The target is a 2Fe-2S ferredoxin-type domain-containing protein from Burkholderiales: MPSCQAQLQPSGLSFTVQPGQSLLEAALASGIFMARSCRNGTCRACMCRLASGQVRYRVEWPGLSPDEKDEGWTLPCVALPQGDVVLVAPSARRLGDDGGT

The starting binder is an antibody Fv: VH: QVQLQESGPGLVKPSETLSLTCTVSGGSISNNNYYWGWIRQPPGKGLEWIGSIHYNGFTLYNPSLKSRVTISVDTSKNQFSLKMNSMTAADTAVYYCARADLKALKSDPYFLVIPFAYWGQGTLVTVSS VL: QSALTQPPSVSGAPGQRVAISCTGSSANIGEDTYVHWYQQLPRTAPKLLIYGNSERASGVPDRFSGSQSGTSASLVITGLQPEDEADYFCQSTDDKLNAAVFGTGTKVTVL

Co-folded model of the target and the binder:
Amino acid sequence: MPSCQAQLQPSGLSFTVQPGQSLLEAALASGIFMARSCRNGTCRACMCRLASGQVRYRVEWPGLSPDEKDEGWTLPCVALPQGDVVLVAPSARRLGDDGGT
Amino acid sequence: QVQLQESGPGLVKPSETLSLTCTVSGGSISNNNYYWGWIRQPPGKGLEWIGSIHYNGFTLYNPSLKSRVTISVDTSKNQFSLKMNSMTAADTAVYYCARADLKALKSDPYFLVIPFAYWGQGTLVTVSS
Amino acid sequence: QSALTQPPSVSGAPGQRVAISCTGSSANIGEDTYVHWYQQLPRTAPKLLIYGNSERASGVPDRFSGSQSGTSASLVITGLQPEDEADYFCQSTDDKLNAAVFGTGTKVTVL
């Protein structure tokens, strides 16, 4: 898979996702904070809306119900983009010298 | 070592509600790496997954049973529970609780699978008038 | 519930090879899904034997092996021993329903 682009709304931040990276991993590598806790797809702390594009999951049982998947919810910590994506992540921000959260 | 123990009535009347509790010892239920499941086995028959719960309350259900099943967790007691309404003779089975563990694969170290790694001893529930 | 299909029984003499198939559909065995295997000795709870198609759980002898191809998986026991006489169940996840699905079970008899 070639690399792809992720865009975060409403901040307008964007970053490149390399093959095999989760959305969360790619954001962190670009100095962008996104909500997280377990990083394994079970706690749902990273849950946000996928406004466009598609993902697949690198965990057998992602912590999303079938209805939540259909409604456009995703888990960036274990989501692998299948092309360019846009996420609704209102808490996202560029990490500064304060180390972020 | 983690241990799981089912408890509840062994006999339930038709149309009544089954209530079972699984007590977890030797480890904490409050762990992001686990799902906690209920699986049943009619005598001499196969295994049927009923549902699984994460300690944060997120629950997955067997679609064929979902309308009459509720799984819940009580983290303060290190327990999770099953309620199954409208019991019939067809629901007579050994009921197991189990812990499903996230595991990385050697063949694909970035993919996580979640097999049922630890099982309780099971409890027979008979539905009889 | 929808179940994965397994033969009801297989048998072999000590030292022989037996294979147990587990057949599903593209929704529950295929890309992005994995098959686990459980051994259930008489009057005991199931025990995890193989996970992720081919990885042995701790303490499982290397005479047990697993594989997956297409919409099917296979458990192979080589060097069959009397203690291998048990029921064996496969299990996968239905991708769309996000639901665990067990196989119908196979009794292995050691002759």

The site centres on target residues Arg56 to Lys69, especially loop residues Glu60 and Trp61, and includes a second loop from Ser37 to Arg44. Binder residues are marked VH or VL and numbered sequentially along each chain; unmarked residues are the target's. All structures and changes in binding are computed, not measured. Each mutant is made from and compared with the template, the best design so far.

VH F58Y with VL L97V ranks far lower than the starting template. VH Phe58 lies against Arg44, Gly63, Leu64 and Ser65, while VL Leu97 only grazes Pro66. An added hydroxyl may fit poorly, but the mutant cannot be placed reliably, and neither substitution is isolated.

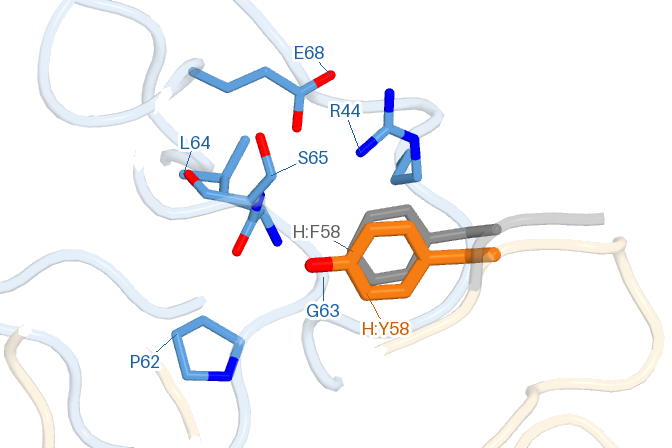
VH F58Y (old side chain gray, new orange) beside target Arg44 and Pro62 to Ser65 (blue). Here and below, any dashes link polar atoms that lie close in one sampled model; only those that persist from model to model count as bonds in the text.

Combining VH I114K and VL Y34D makes the modelled interaction much weaker. VH Ile114 covers Val59 and Trp61 and hydrogen-bonds through its backbone to Glu60, which VL Tyr34 brushes. No dependable pose emerges; burying new charges here may be costly.

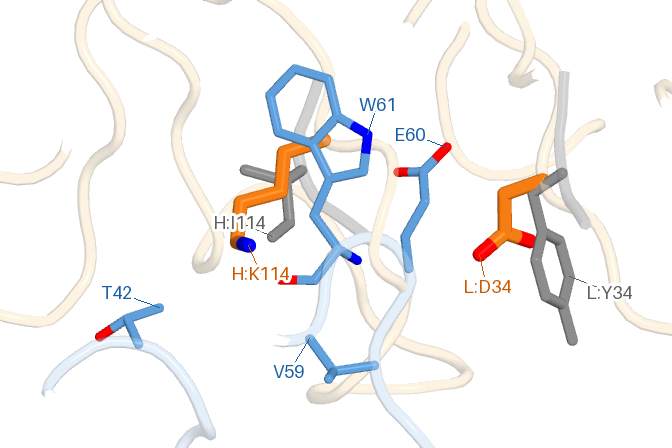
VH I114K and VL Y34D, overlaid on the template pose, near Val59, Glu60 and Trp61.

VH F111R plus VH I114P is predicted to destabilize the complex severely. VH Phe111 normally rests along Arg58, Val59 and Glu60. The mutant's geometry is uncertain, but it gives up that ring, and proline lacks the backbone NH that probably bonds to Glu60.

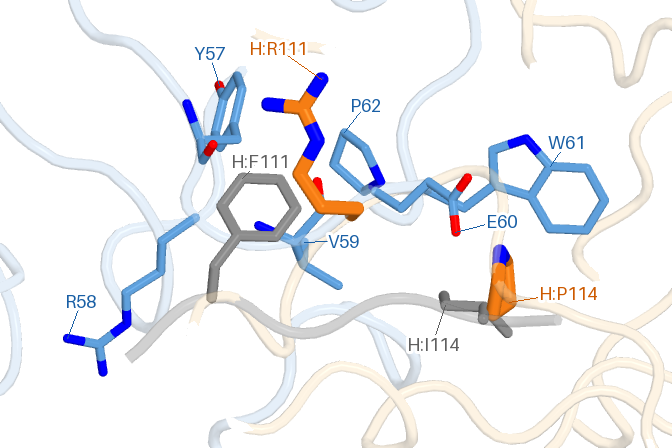
VH F111R and I114P, overlaid on the template pose, along Tyr57 to Pro62.

The VH I114N, VL N98D mutant ranks lower. It replaces a hydrophobic contact with a polar group and alters VL Asn98, which bonds to the Pro62 and Leu64 backbone. Aspartate cannot donate such bonds, although without a trustworthy pose the cause remains open.

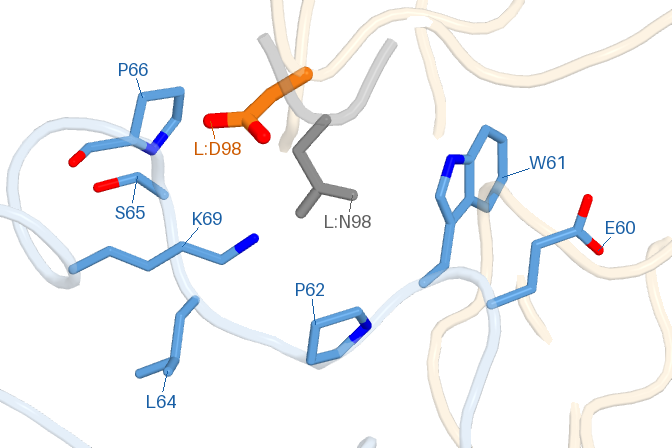
VL N98D, overlaid on the template pose, near Pro62, Leu64 and Lys69.

With VH I114Y and VL A100I, the Fv is much less likely to bind, by the model. Both original residues touch Trp61, so larger ones may crowd it. There is no reliable structure to confirm this.

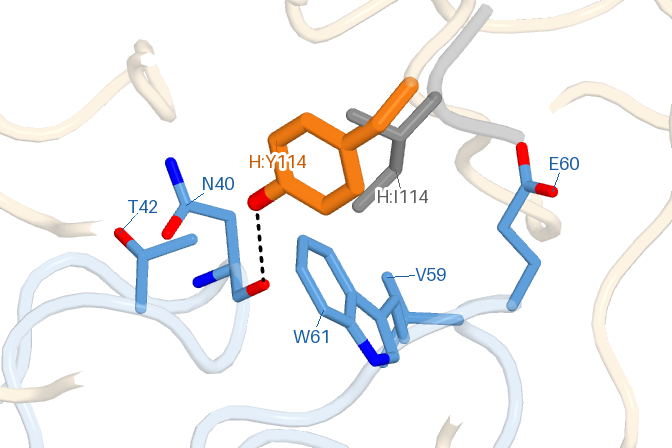
VH I114Y beside Val59, Glu60 and Trp61.

VH Y35I alone is predicted to be very harmful. The tyrosine contacts Thr42 and Trp61 and hydrogen-bonds to the Trp61 backbone. Isoleucine offers neither ring nor hydroxyl, which plausibly explains why no settled pose is found.

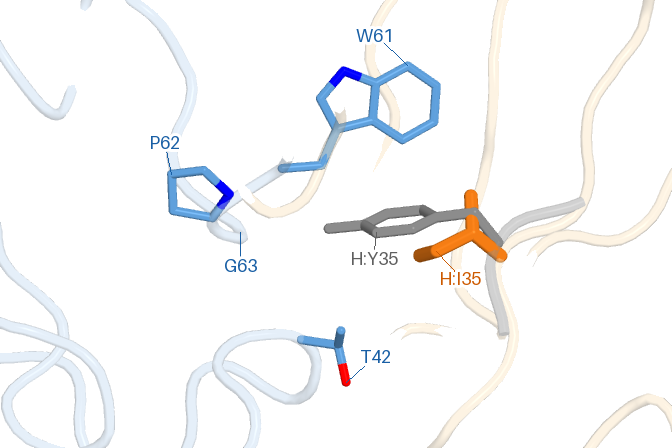
VH Y35I, overlaid on the template pose, near Thr42 and Trp61.

VL A100I by itself ranks far lower. The binding mode is again unresolved, so this substitution does damage even without VH I114Y. Alanine's place against Trp61 probably has room only for a small side chain.

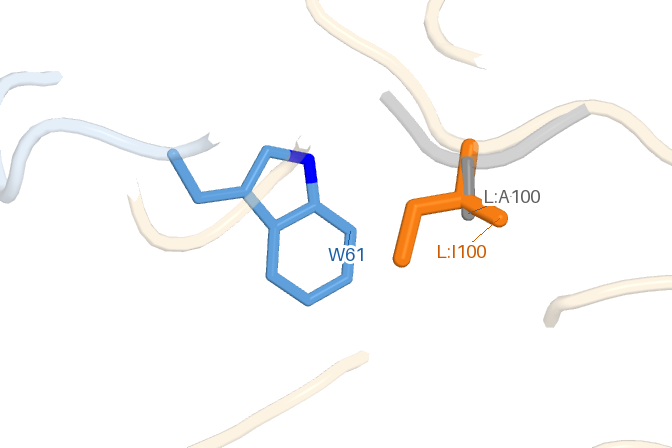
VL A100I, overlaid on the template pose, next to Trp61.

Pairing VH N32S with VH F58N greatly weakens the modelled interaction. VH Asn32 touches Cys38 and bonds through its backbone to Asn40 and Thr42. Losing the broad face of VH Phe58 could matter, but the pose is uncertain and the two effects cannot be separated.

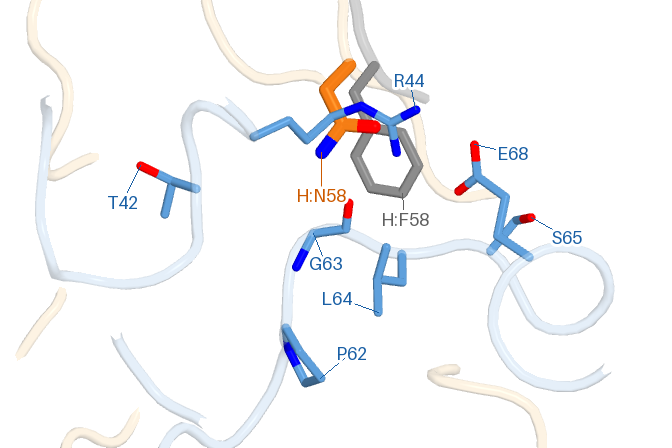
VH F58N near Arg44, Gly63, Leu64 and Ser65.

VH Y35W with VH F58L is predicted to destabilize the complex. Tryptophan still contacts Thr42 and Trp61 but loses the bond to the Trp61 backbone, and leucine reaches only Gly63. VL Asn98 gains a bond to Lys69, while contacts elsewhere with Thr42, Cys43 and Trp61 disappear. Hydrophobic character alone seems insufficient for this pair.

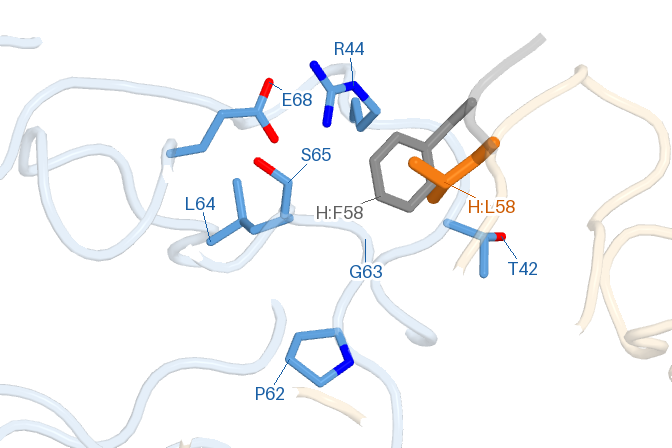
VH F58L near Arg44 and Pro62 to Ser65.

VH Y110R makes the modelled interaction stronger. Tyrosine scarcely reaches Arg58, whereas arginine hydrogen-bonds to the Gly20 backbone. That longer reach may outweigh the nearby positive charge of Arg58 and the loss of two contacts, VH Asn56 with Thr42 and VH Phe111 with Glu60. This mutant becomes the template.

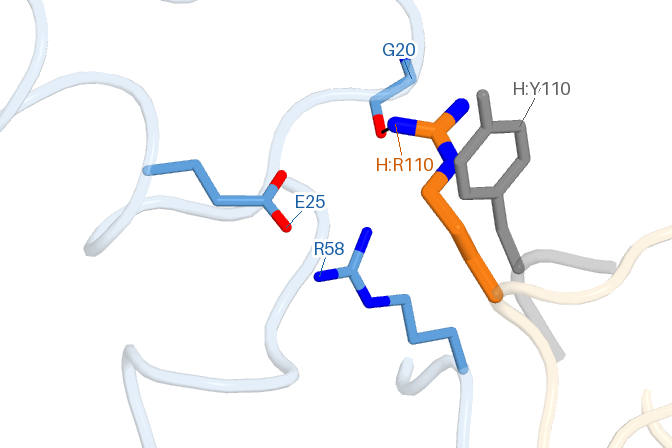
VH Y110R with Gly20, Glu25 and Arg58.

VH N32D together with VL T93I ranks higher, and both are carried forward. VH Asp32 keeps the Cys38 and Thr42 contacts and restores a backbone bond to Asn40 that the template lacks. VL Ile93 gives up threonine's hydrogen bonds to Glu60 and Trp61 but still sits against both, suggesting that nonpolar contact suffices. Elsewhere, VH Tyr35 bonds to the Gly63 backbone, VH His54 meets Cys43 and VH Phe111 regains Glu60. Neither substitution can be credited alone.

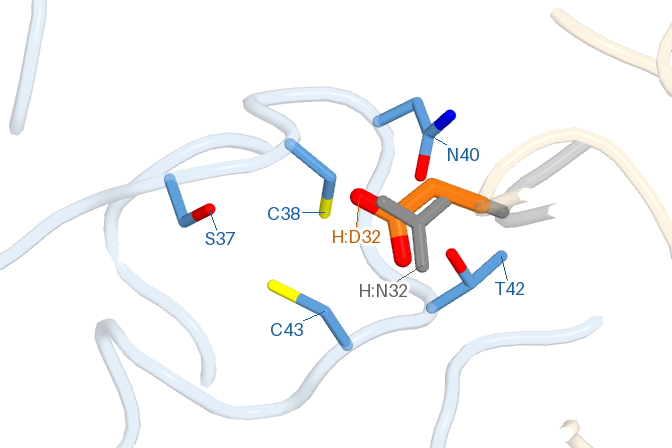
VH N32D beside Cys38, Asn40 and Thr42.

VH D32I is predicted to be harmful. Isoleucine retains Cys38 and Thr42 but loses the backbone bond to Asn40, and the VL Asp95 salt bridge to Lys69 is among other losses. A small polar residue may position this CDR-H1 backbone better.

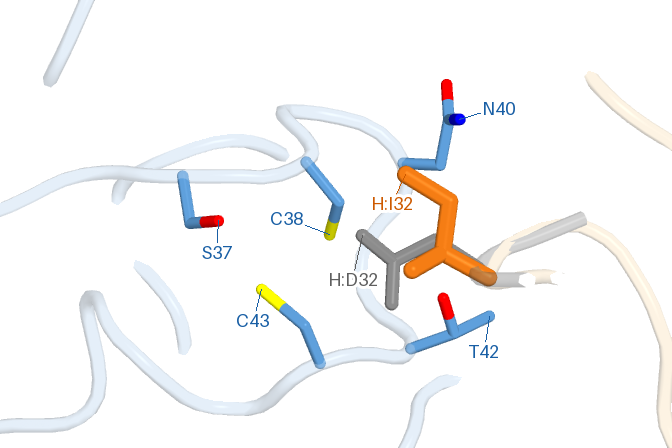
VH D32I beside Cys38, Asn40 and Thr42.

The VH L102G mutant is less likely to bind, by the model. Leucine leans on Asn40, while glycine makes no lasting contact and may also loosen CDR-H3.

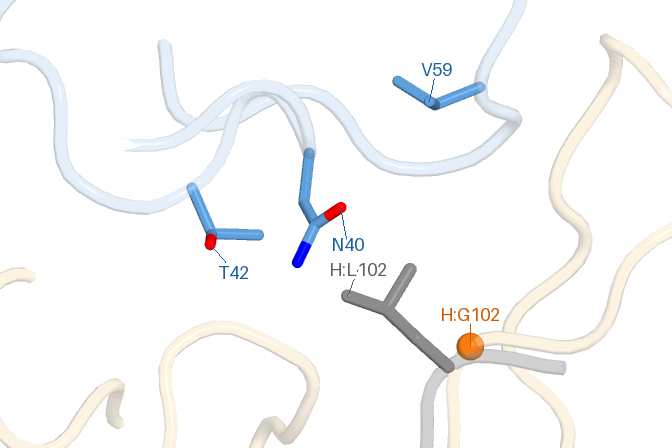
VH L102G near Asn40, Thr42 and Val59.

With VH F111S, the modelled interaction gets weaker. A ring spanning Arg58 to Glu60 gives way to a serine that just brushes Arg58. Renewed contact between VH Ile114 and Val59 apparently cannot replace that surface.

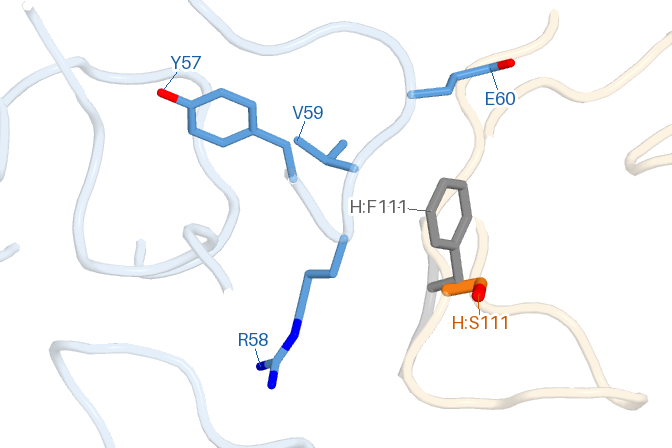
VH F111S along Tyr57 to Glu60.

VH H54K plus VL I93R ranks far lower. Lysine preserves histidine's contacts with Thr42 but loses Cys43. Arginine stays against Glu60 and Trp61 and bonds to the Glu60 backbone, yet lies near Lys69, whose salt bridge to VL Asp95 disappears. Charge repulsion may contribute, though either substitution could be responsible.

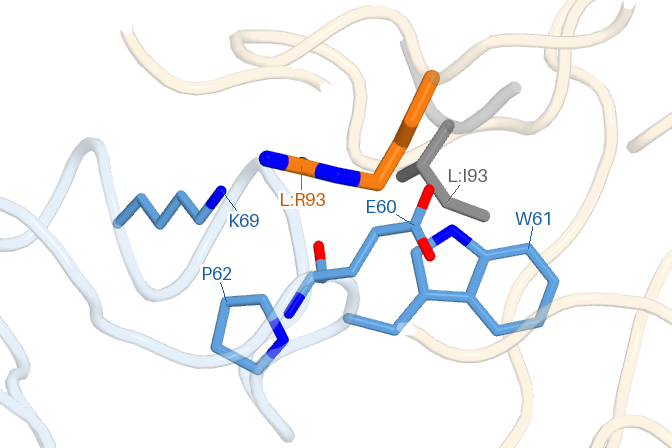
VL I93R with Glu60, Trp61 and Lys69.

VH S52N with VH F116Y is predicted to be harmless, ranking about level with the template, and is not kept. Both positions touch Trp61 before and after, suggesting some tolerance for modest enlargement. The VL Asp95 salt bridge is lost without evident net cost.

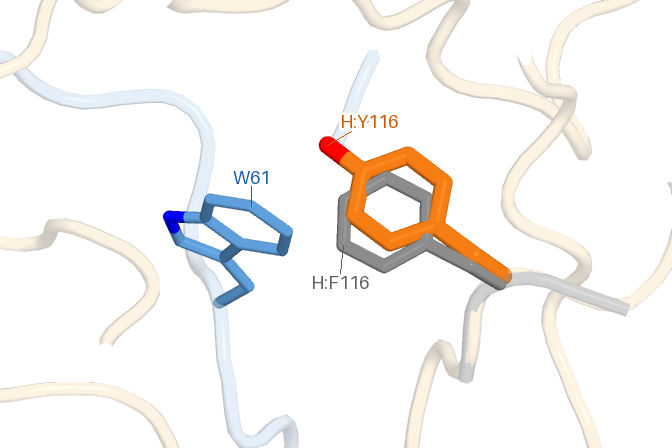
VH F116Y next to Trp61.

VH L60H with VL D95S is predicted to stabilize the complex, and both are kept. Histidine preserves leucine's packing against Trp61 and adds hydrogen bonds to that residue and the Pro62 backbone. VL Ser95 loses the Lys69 salt bridge but keeps its backbone bond there. The histidine's new bonds are a plausible cause, although it is not tested alone.

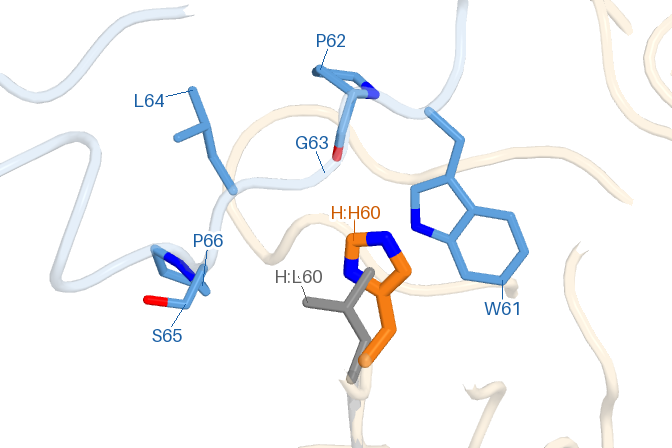
VH L60H beside Trp61, Pro62 and Gly63.

The best design carries VH N32D, L60H and Y110R with VL T93I and D95S. It ranks far higher than the start and has a confidently predicted interface: VH: QVQLQESGPGLVKPSETLSLTCTVSGGSISNDNYYWGWIRQPPGKGLEWIGSIHYNGFTHYNPSLKSRVTISVDTSKNQFSLKMNSMTAADTAVYYCARADLKALKSDPRFLVIPFAYWGQGTLVTVSS VL: QSALTQPPSVSGAPGQRVAISCTGSSANIGEDTYVHWYQQLPRTAPKLLIYGNSERASGVPDRFSGSQSGTSASLVITGLQPEDEADYFCQSIDSKLNAAVFGTGTKVTVL

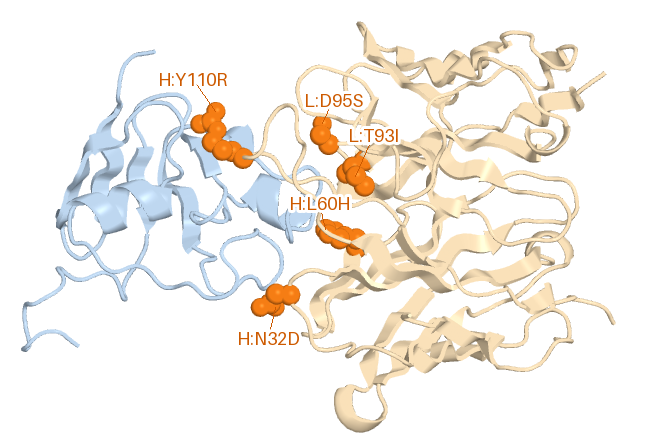
The final complex, with the target pale blue, the binder pale orange and substituted side chains as orange spheres.

The predictions favor a close-fitting pocket around Trp61: tyrosine at VH 35, a small alanine at VL 100, isoleucine at VH 114 and an aromatic ring at VH 116. Paired substitutions also support a hydrogen-bonding histidine at VH 60 and isoleucine at VL 93. Glu60 is held by VL His36 and the backbones of VH Leu112 and VH Ile114.

Around this core, they favor phenylalanines at VH 58 and VH 111, leucine at VH 102, a small polar residue such as aspartate at VH 32, asparagine at VL 98, and arginine at VH 110 reaching Gly20. They disfavor enlarging VL Ala100 or trimming VH Tyr35, VH Leu102 or VH Phe111. On evidence from double mutants only, they also argue against replacing VH Phe58 or VH Ile114, or placing positive charge near Lys69.